The target is a VapC toxin family PIN domain ribonuclease from bacteria.

Target sequence: MKKDKVFIDTDVILDLLTEREPHFEAAVELFLQIQDKAILAYTSPVVIANIFYILNRRLDRKKAIQSLIKIKSLVKALNCGDRVIELALSSDFKDFEDSIQYYTALENNINILITRNVKDYKTANITISTPLEYIKSK

Starting minibinder sequence: GEEEKRETYERLQKFHALVVARIIAEYKAAPDKGSEAAEKELERLLILAGRQFEFLVKIFVLPPNQ

In silico complex, binder last:
């Protein structure tokens, strides 16, 4: 059976880690499938840094690191280097950070990006889906 | 500490109970309740809810693997 490879953005991971309603339950279901290895999950170093910054402010450094260690056991951080930045800088994305996520996924052959903000990826040429939409399509 | 882990576990138990209650309520409201298909779906959802609870305990209560 071929498994989907999916890129997961910052807000989806935060929905799980901060128990953020109404999105928490869909995030839990998604990450359970990741734990079961029914889907292969990836993210970027930028996403990891954003999560650390947010959790460190909300909680403390120790809890932020512990949460990220658990996330890293489920989600692999992709290479995000010079070429991704060149592509992002040349793109028409309104949000520069979103362009980094998109090109990180694209340059690593990840054709599904999971986000709450589908409209932010209007210019994308890969599948953009919310967690709930993705789960329903399985 | 241990008290913080216990409080987190209890919070997760409450979430699990709410999910189970919703699953049962939706079954009772389903137009096909009592059918073999509806009962199999109920069982599937309850099993999934248990697996979700176990996953959440792993993420929020247990130490990282390794």
């Amino acid at each position: 059976m071929k498994k989907d490879k999916v890129f997961i953005d910052t807000d989806v991971i935060l929905d799980l880690l901060t128990e953020r309603e109404p999105h928490f339950e869909a995030a839990v279901e998604l990450f359970l499938q990741i734990q079961d290895k029914a889907i292969l999950a990836y993210t970027s170093p930028v996403v990891i840094a954003n999560i650390f910054y947010i959790l460190n402010r909300r909680l403390d450094r120790k809890k932020a690191i512990q949460s990220l260690i658990k996330i890293k056991s489920l989600v692999k951080a992709l290479n995000c280097g010079d070429r991704v930045i060149e592509l992002a800088l040349s793109s028409d994305f309104k949000d520069f950070e979103d362009s980094i996520q998109y090109y990180t996924a694209l340059e690593n052959n990840i054709n599904i990006l999971i986000t709450r903000n589908v409209k932010d990826y209007k210019t994308a040429n890969i599948t953009i889906s919310t967690p709930l939409e993705y789960i329903k399509s399985k | 500490g241990e008290e913080e882990k216990r409080e987190t576990y209890e919070r997760l138990q409450k979430f699990h109970a709410l999910v189970v209650a919703r699953i049962i309520a939706e079954y009772k409201a389903a137009p096909d309740k009592g059918s073999e298909a509806a009962e199999k779906e109920l069982e599937r959802l309850l099993i999934l809810a248990g697996r979700q609870f176990e996953f959440l305990v792993k993420i929020f209560v247990l130490p990282p693997n390794q």

All structures and outcomes described here come from computed predictions, not from measurements.

The first variant makes the mutation F55Y in the starting design, which serves as the template until a variant improves on it. F55, in binder helix 2, rests against target F31, L32, Q35 and L74. In essence, F55Y pushes predicted binding sharply downward. The binder can no longer be placed reliably on the target. Tyrosine adds only a hydroxyl, so this largely hydrophobic pocket probably lacks either room or a hydrogen-bonding partner for it.

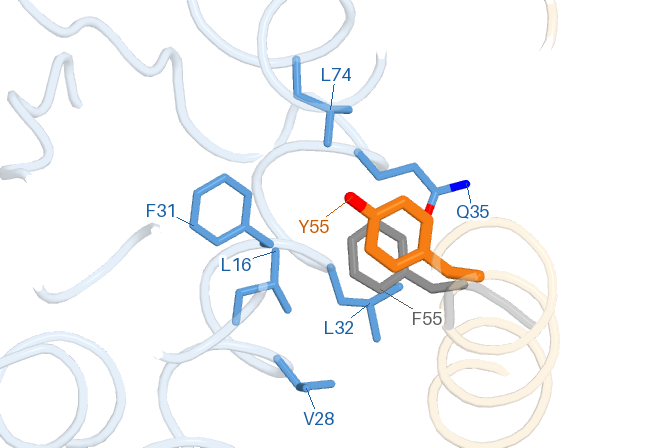
F55Y beside target F31, L32, Q35 and L74, with the old side chain in gray, the new one in orange and target residues in blue. Each close-up shows one of several predicted models, with close polar atoms joined by dashes; the text follows the consensus of the predictions, so the two can differ.

F60W enlarges a helix 2 residue that touches target L17 and E19. When it is introduced into the template, modelled binding is weakened. No dependable arrangement of the complex emerges, perhaps because the indole is too bulky for this site.

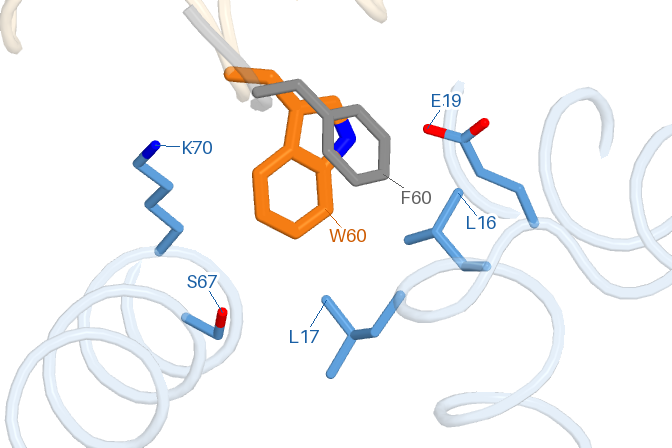
F60W near target L16, L17 and E19.

L62F alters a binder loop residue whose backbone hydrogen-bonds to target K70. Carrying L62F, the binder is expected to be about as strong as the template, which stays unchanged. That bond persists, although the one from binder K58 to target K70 is lost. A main-chain contact plausibly depends little on the side chain.

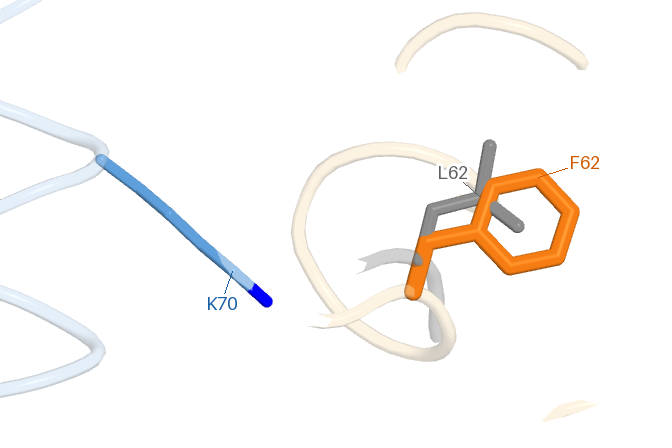
L62F beside target K70.

Q52M replaces a helix 2 glutamine lying against target V28. The mutation drives predicted binding strongly upward, and the variant becomes the template. M52 touches target E25 as well as V28. A flexible, nonpolar chain probably suits the valine surface better than a polar amide does.

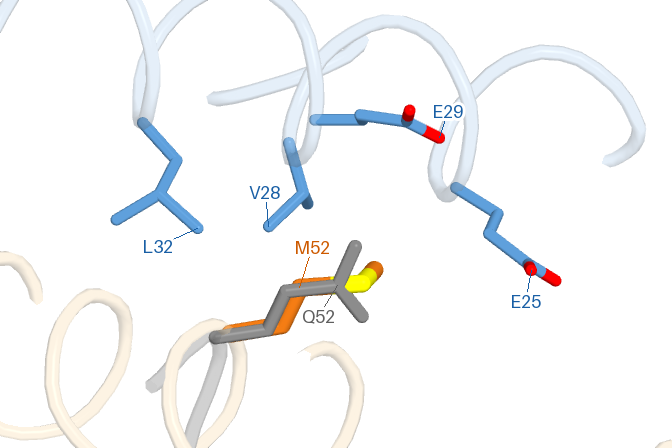
Q52M among target E25, V28, E29 and L32.

R51P changes a helix 2 arginine that leans on target L32 and forms a salt bridge with D36. With proline introduced here, computed binding is weakened. The salt bridge disappears and P51 only grazes L32. Lacking a backbone NH, proline may also disturb the helix.

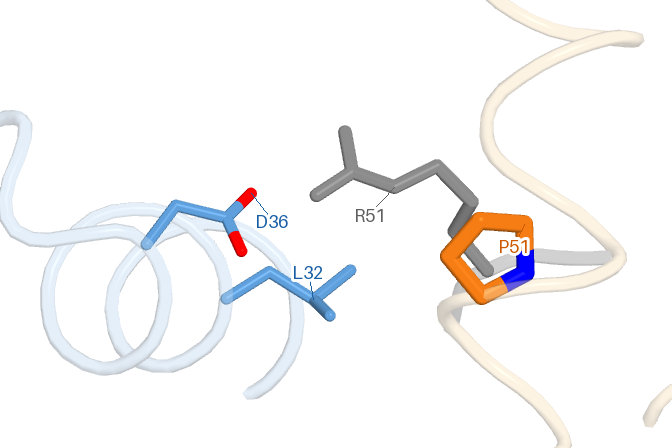
R51P opposite target L32 and D36.

P63Y replaces a binder loop proline that just brushes target K70. This variant is predicted to bind much as the template does, and is not retained. Y63 lies against target K70 and S73, while contacts elsewhere are both gained and lost, so the changes may cancel.

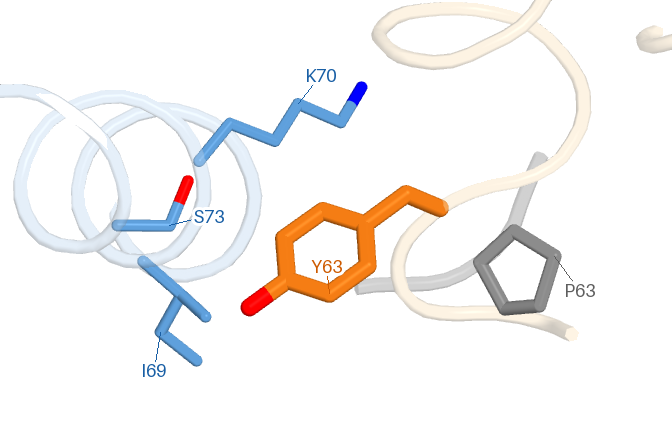
P63Y near target I69, K70 and S73.

F60L puts a smaller, aliphatic residue where the binder's ring meets target L17 and E19. It moves modelled binding upward and joins Q52M in the template. L60 keeps both partners, and binder R11 loses its packing against target E19. These contacts do not explain the gain, but the tryptophan result suggests that space here is limited.

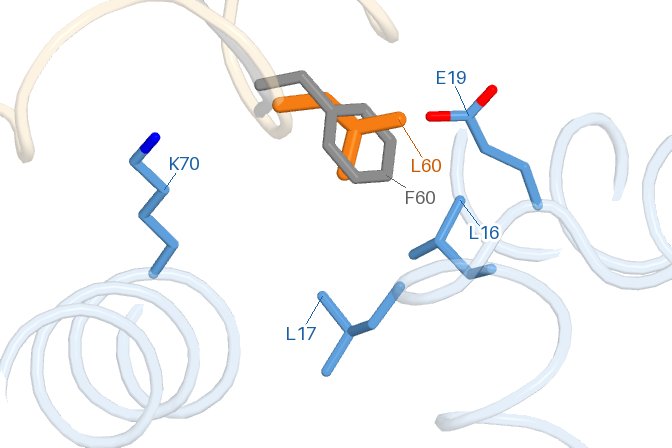
F60L near target L16, L17 and E19.

R22E reverses the charge of a helix 1 residue that forms a salt bridge with target E25. When it enters the template, predicted binding is weakened. E22 makes no lasting contact, and binder R51 and F55 lose touch with target L32 and L16, respectively. Repulsion between the two glutamates is a likely contributor.

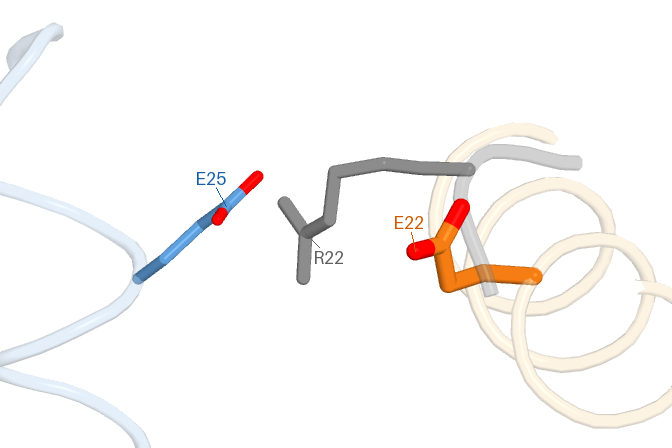
R22E opposite target E25.

L56A trims a helix 2 leucine that sits against target F24 and V28. Carrying L56A, the binder is expected to be stronger than the template, and the mutation is kept. A56 scarcely reaches either residue, but three contacts appear elsewhere: binder L12, V19 and I59 meet target F24, E25 and L16, respectively. Removing bulk may let both helices settle more snugly onto the target.

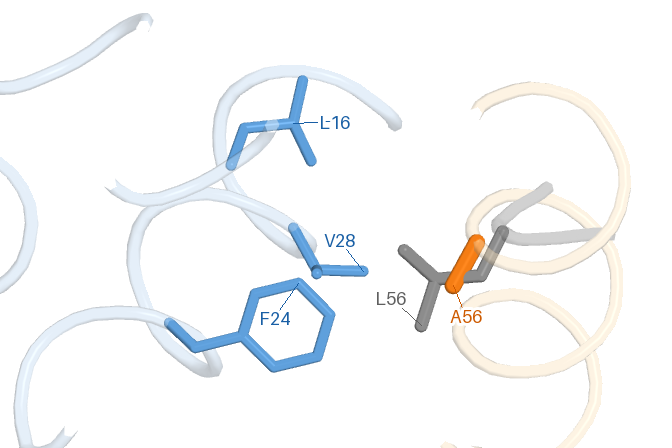
L56A facing target L16, F24 and V28.

L12H places a polar ring in helix 1, where leucine now touches target F24. It sends computed binding steeply downward. H12 still meets F24 and adds a hydrogen bond to target E19, but binder F15 loses F24, and binder V19 and R22 lose target E25. The new bond apparently cannot pay for a poorer fit along the helix.

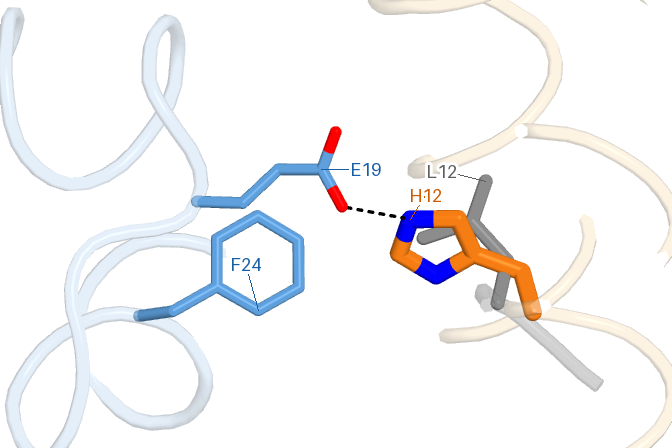
L12H beside target E19 and F24.

P64W replaces a binder loop proline resting on target Q66 and K70. When it is introduced, predicted binding is left essentially unchanged, and the template keeps proline. W64 touches target I69 and K70, seemingly trading one contact for another of similar worth.

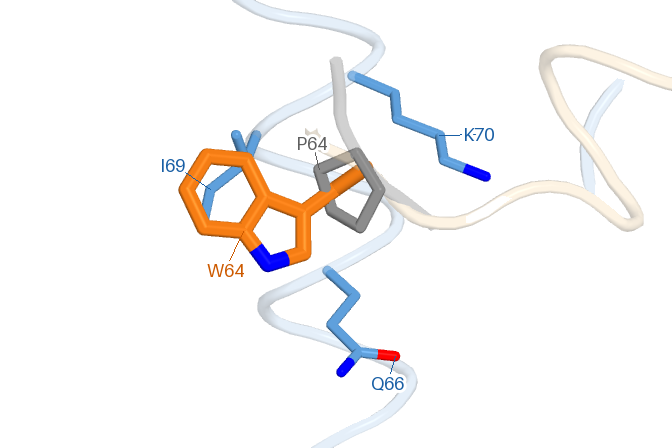
P64W near target Q66, I69 and K70.

M52F substitutes an aromatic ring for the binder methionine, which now spans target E25, V28 and E29. The resulting binder is modelled as far weaker than the template. F52 reaches the same three residues, yet binder F15 parts from target F24, and binder V19 and R22 from target E25. The rigid ring may prop helix 1 away from the surface.

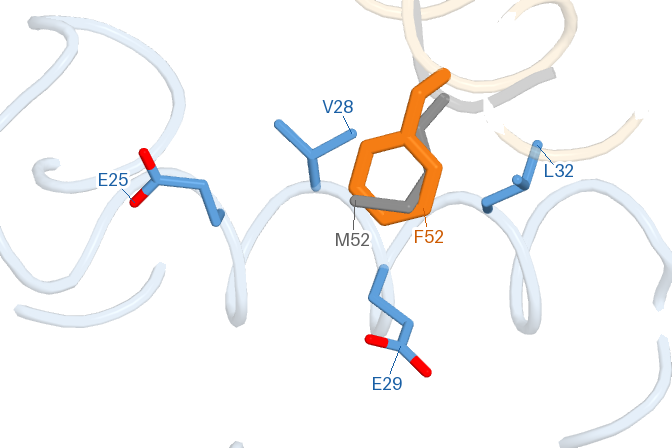
M52F among target E25, V28, E29 and L32.

F55Q puts an amide in place of the binder ring surrounded by target L16, F31, L32, Q35 and L74. It pushes predicted binding far downward. As with tyrosine, no trustworthy model of the complex results. Together, the two variants suggest that this pocket favors a wholly nonpolar side chain.

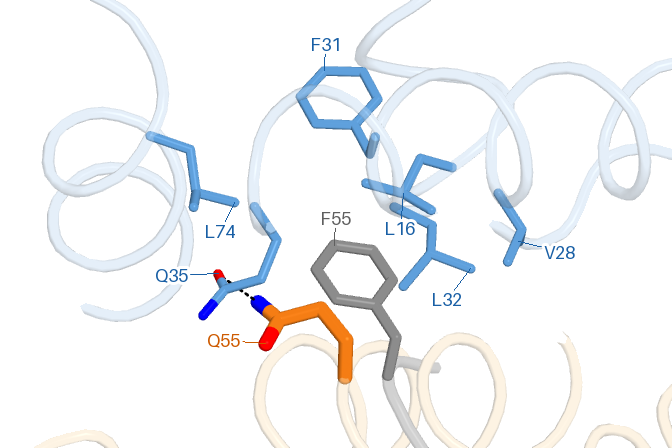
F55Q amid target L16, F31, L32, Q35 and L74.

R22L exchanges the binder arginine paired with target E25 for an uncharged residue. Once it is introduced, modelled binding is greatly weakened. L22 finds no stable partner, and binder V19 also loses E25. Since a neutral residue is costly too, the missing salt bridge probably matters even without repulsion.

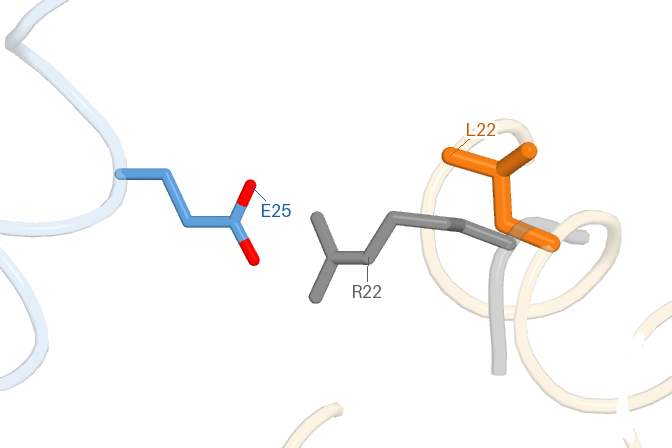
R22L opposite target E25.

M52H tests a smaller, polar ring at the binder position covering target E25, V28 and E29. Carrying M52H, the binder is predicted to be weaker than the template. H52 retains V28 and E29 and hydrogen-bonds to the latter, but both it and binder V19 lose target E25. Methionine's pliable, nonpolar chain seems to be worth more than the added bond.

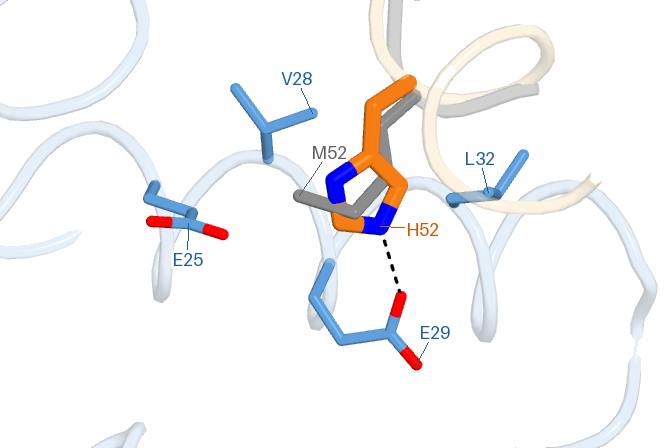
M52H among target E25, V28, E29 and L32.

V19I adds one carbon to a helix 1 residue touching target E25. It moves computed binding neither up nor down appreciably, so valine stays. I19 makes the same contact, suggesting that the extra carbon is tolerated but adds little.

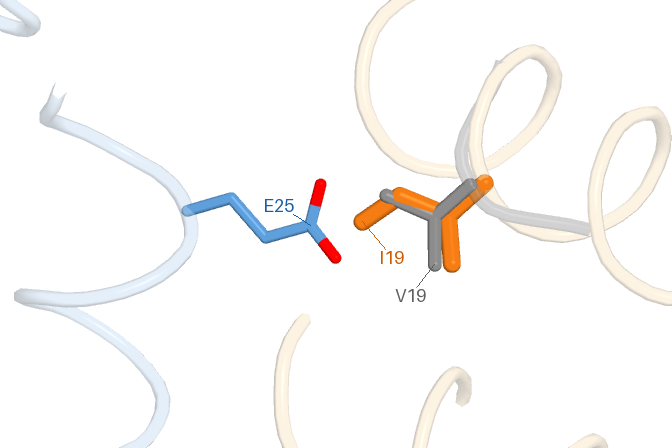
V19I beside target E25.

R22K swaps one basic residue for another at the binder's salt bridge to target E25. When lysine is introduced, predicted binding remains about the same, and the template keeps arginine. K22 preserves the bridge. Set beside the glutamate and leucine variants, this points to positive charge as the important property.

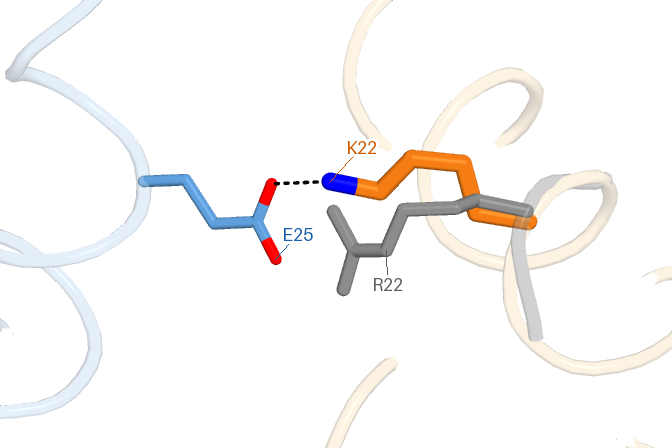
R22K opposite target E25.

L60I shifts the branch point of the binder leucine that now contacts target L17, E19 and F24. With L60I, the binder is expected to be little different from the template, so leucine remains. I60 holds E19 and F24 but loses L17, and the backbone hydrogen bond between binder K58 and target K70 lapses. Either medium-sized aliphatic residue appears to fit.

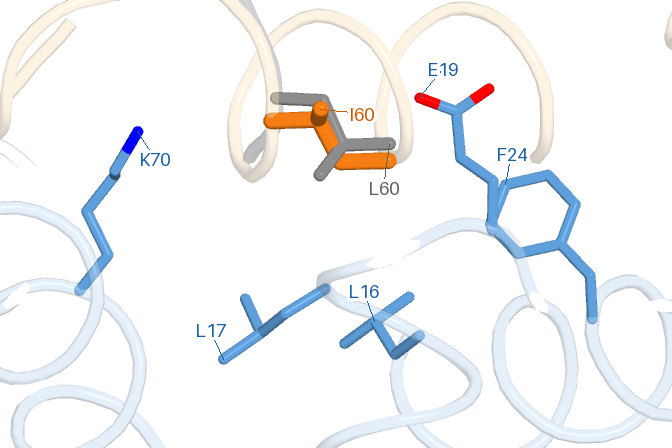
L60I near target L17, E19 and F24.

L18R changes a helix 1 leucine that has no persistent contact with the target. The mutation pushes predicted binding upward and is kept. R18 forms a salt bridge with target E21, probably because its long, positively charged chain reaches an acidic group that leucine cannot engage.

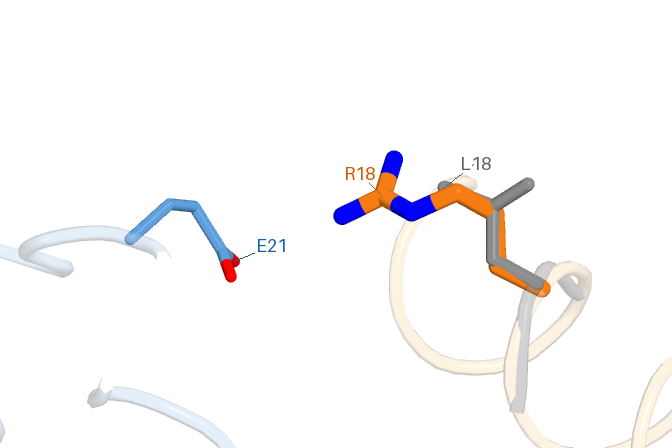
L18R opposite target E21.

The best design of the series combines L18R, Q52M, L56A and F60L. Its interface is modelled with confidence, and it is predicted to bind far better than the starting design.

Final sequence: GEEEKRETYERLQKFHARVVARIIAEYKAAPDKGSEAAEKELERLLILAGRMFEFAVKILVLPPNQ

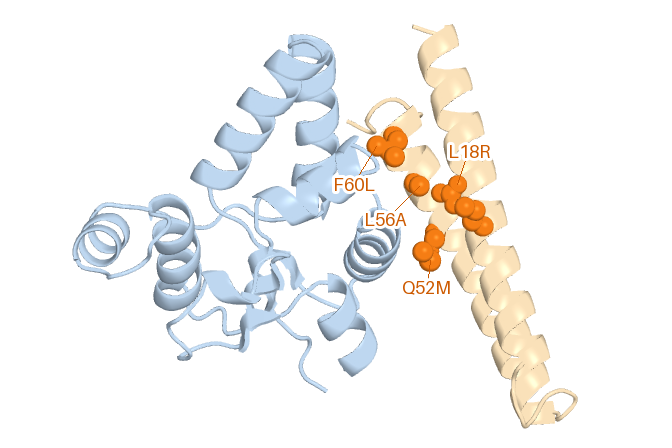
The final complex, with the target in pale blue, the binder in pale orange and the side chains that differ from the start as orange spheres.

Against this target, the predictions favor a carefully sized hydrophobic core on binder helix 2. Position 55 does best with phenylalanine, in the pocket formed by target L16, F31, L32, Q35 and L74. Position 52 prefers flexible methionine over target V28 and E29, and position 60 prefers leucine or isoleucine near target E19 and F24. Alanine at 56 appears to leave room for binder L12, V19 and I59 to reach the surface, alongside F15.

Around this core, the predictions favor complementary charges: arginine or lysine at binder position 22 for target E25, and arginine at 18 for target E21. Binder R51 pairs with target D36, although its proline variant cannot separate the value of charge from that of helix geometry. Binder E4 and R11 pair with target K63 and E19, but are not varied here. Binder residues 58, 59 and 62 hold target K70 through backbone hydrogen bonds, and aromatic side chains at loop positions 62 to 64 bring no clear predicted gain.

The predictions disfavor polar groups at binder positions 12 and 55, rings at 52, aromatic bulk at 60, proline at 51 and loss of the positive charge at 22. They also disfavor gaining a local hydrogen bond at the expense of the contacts between helix 1 and target F24 and E25.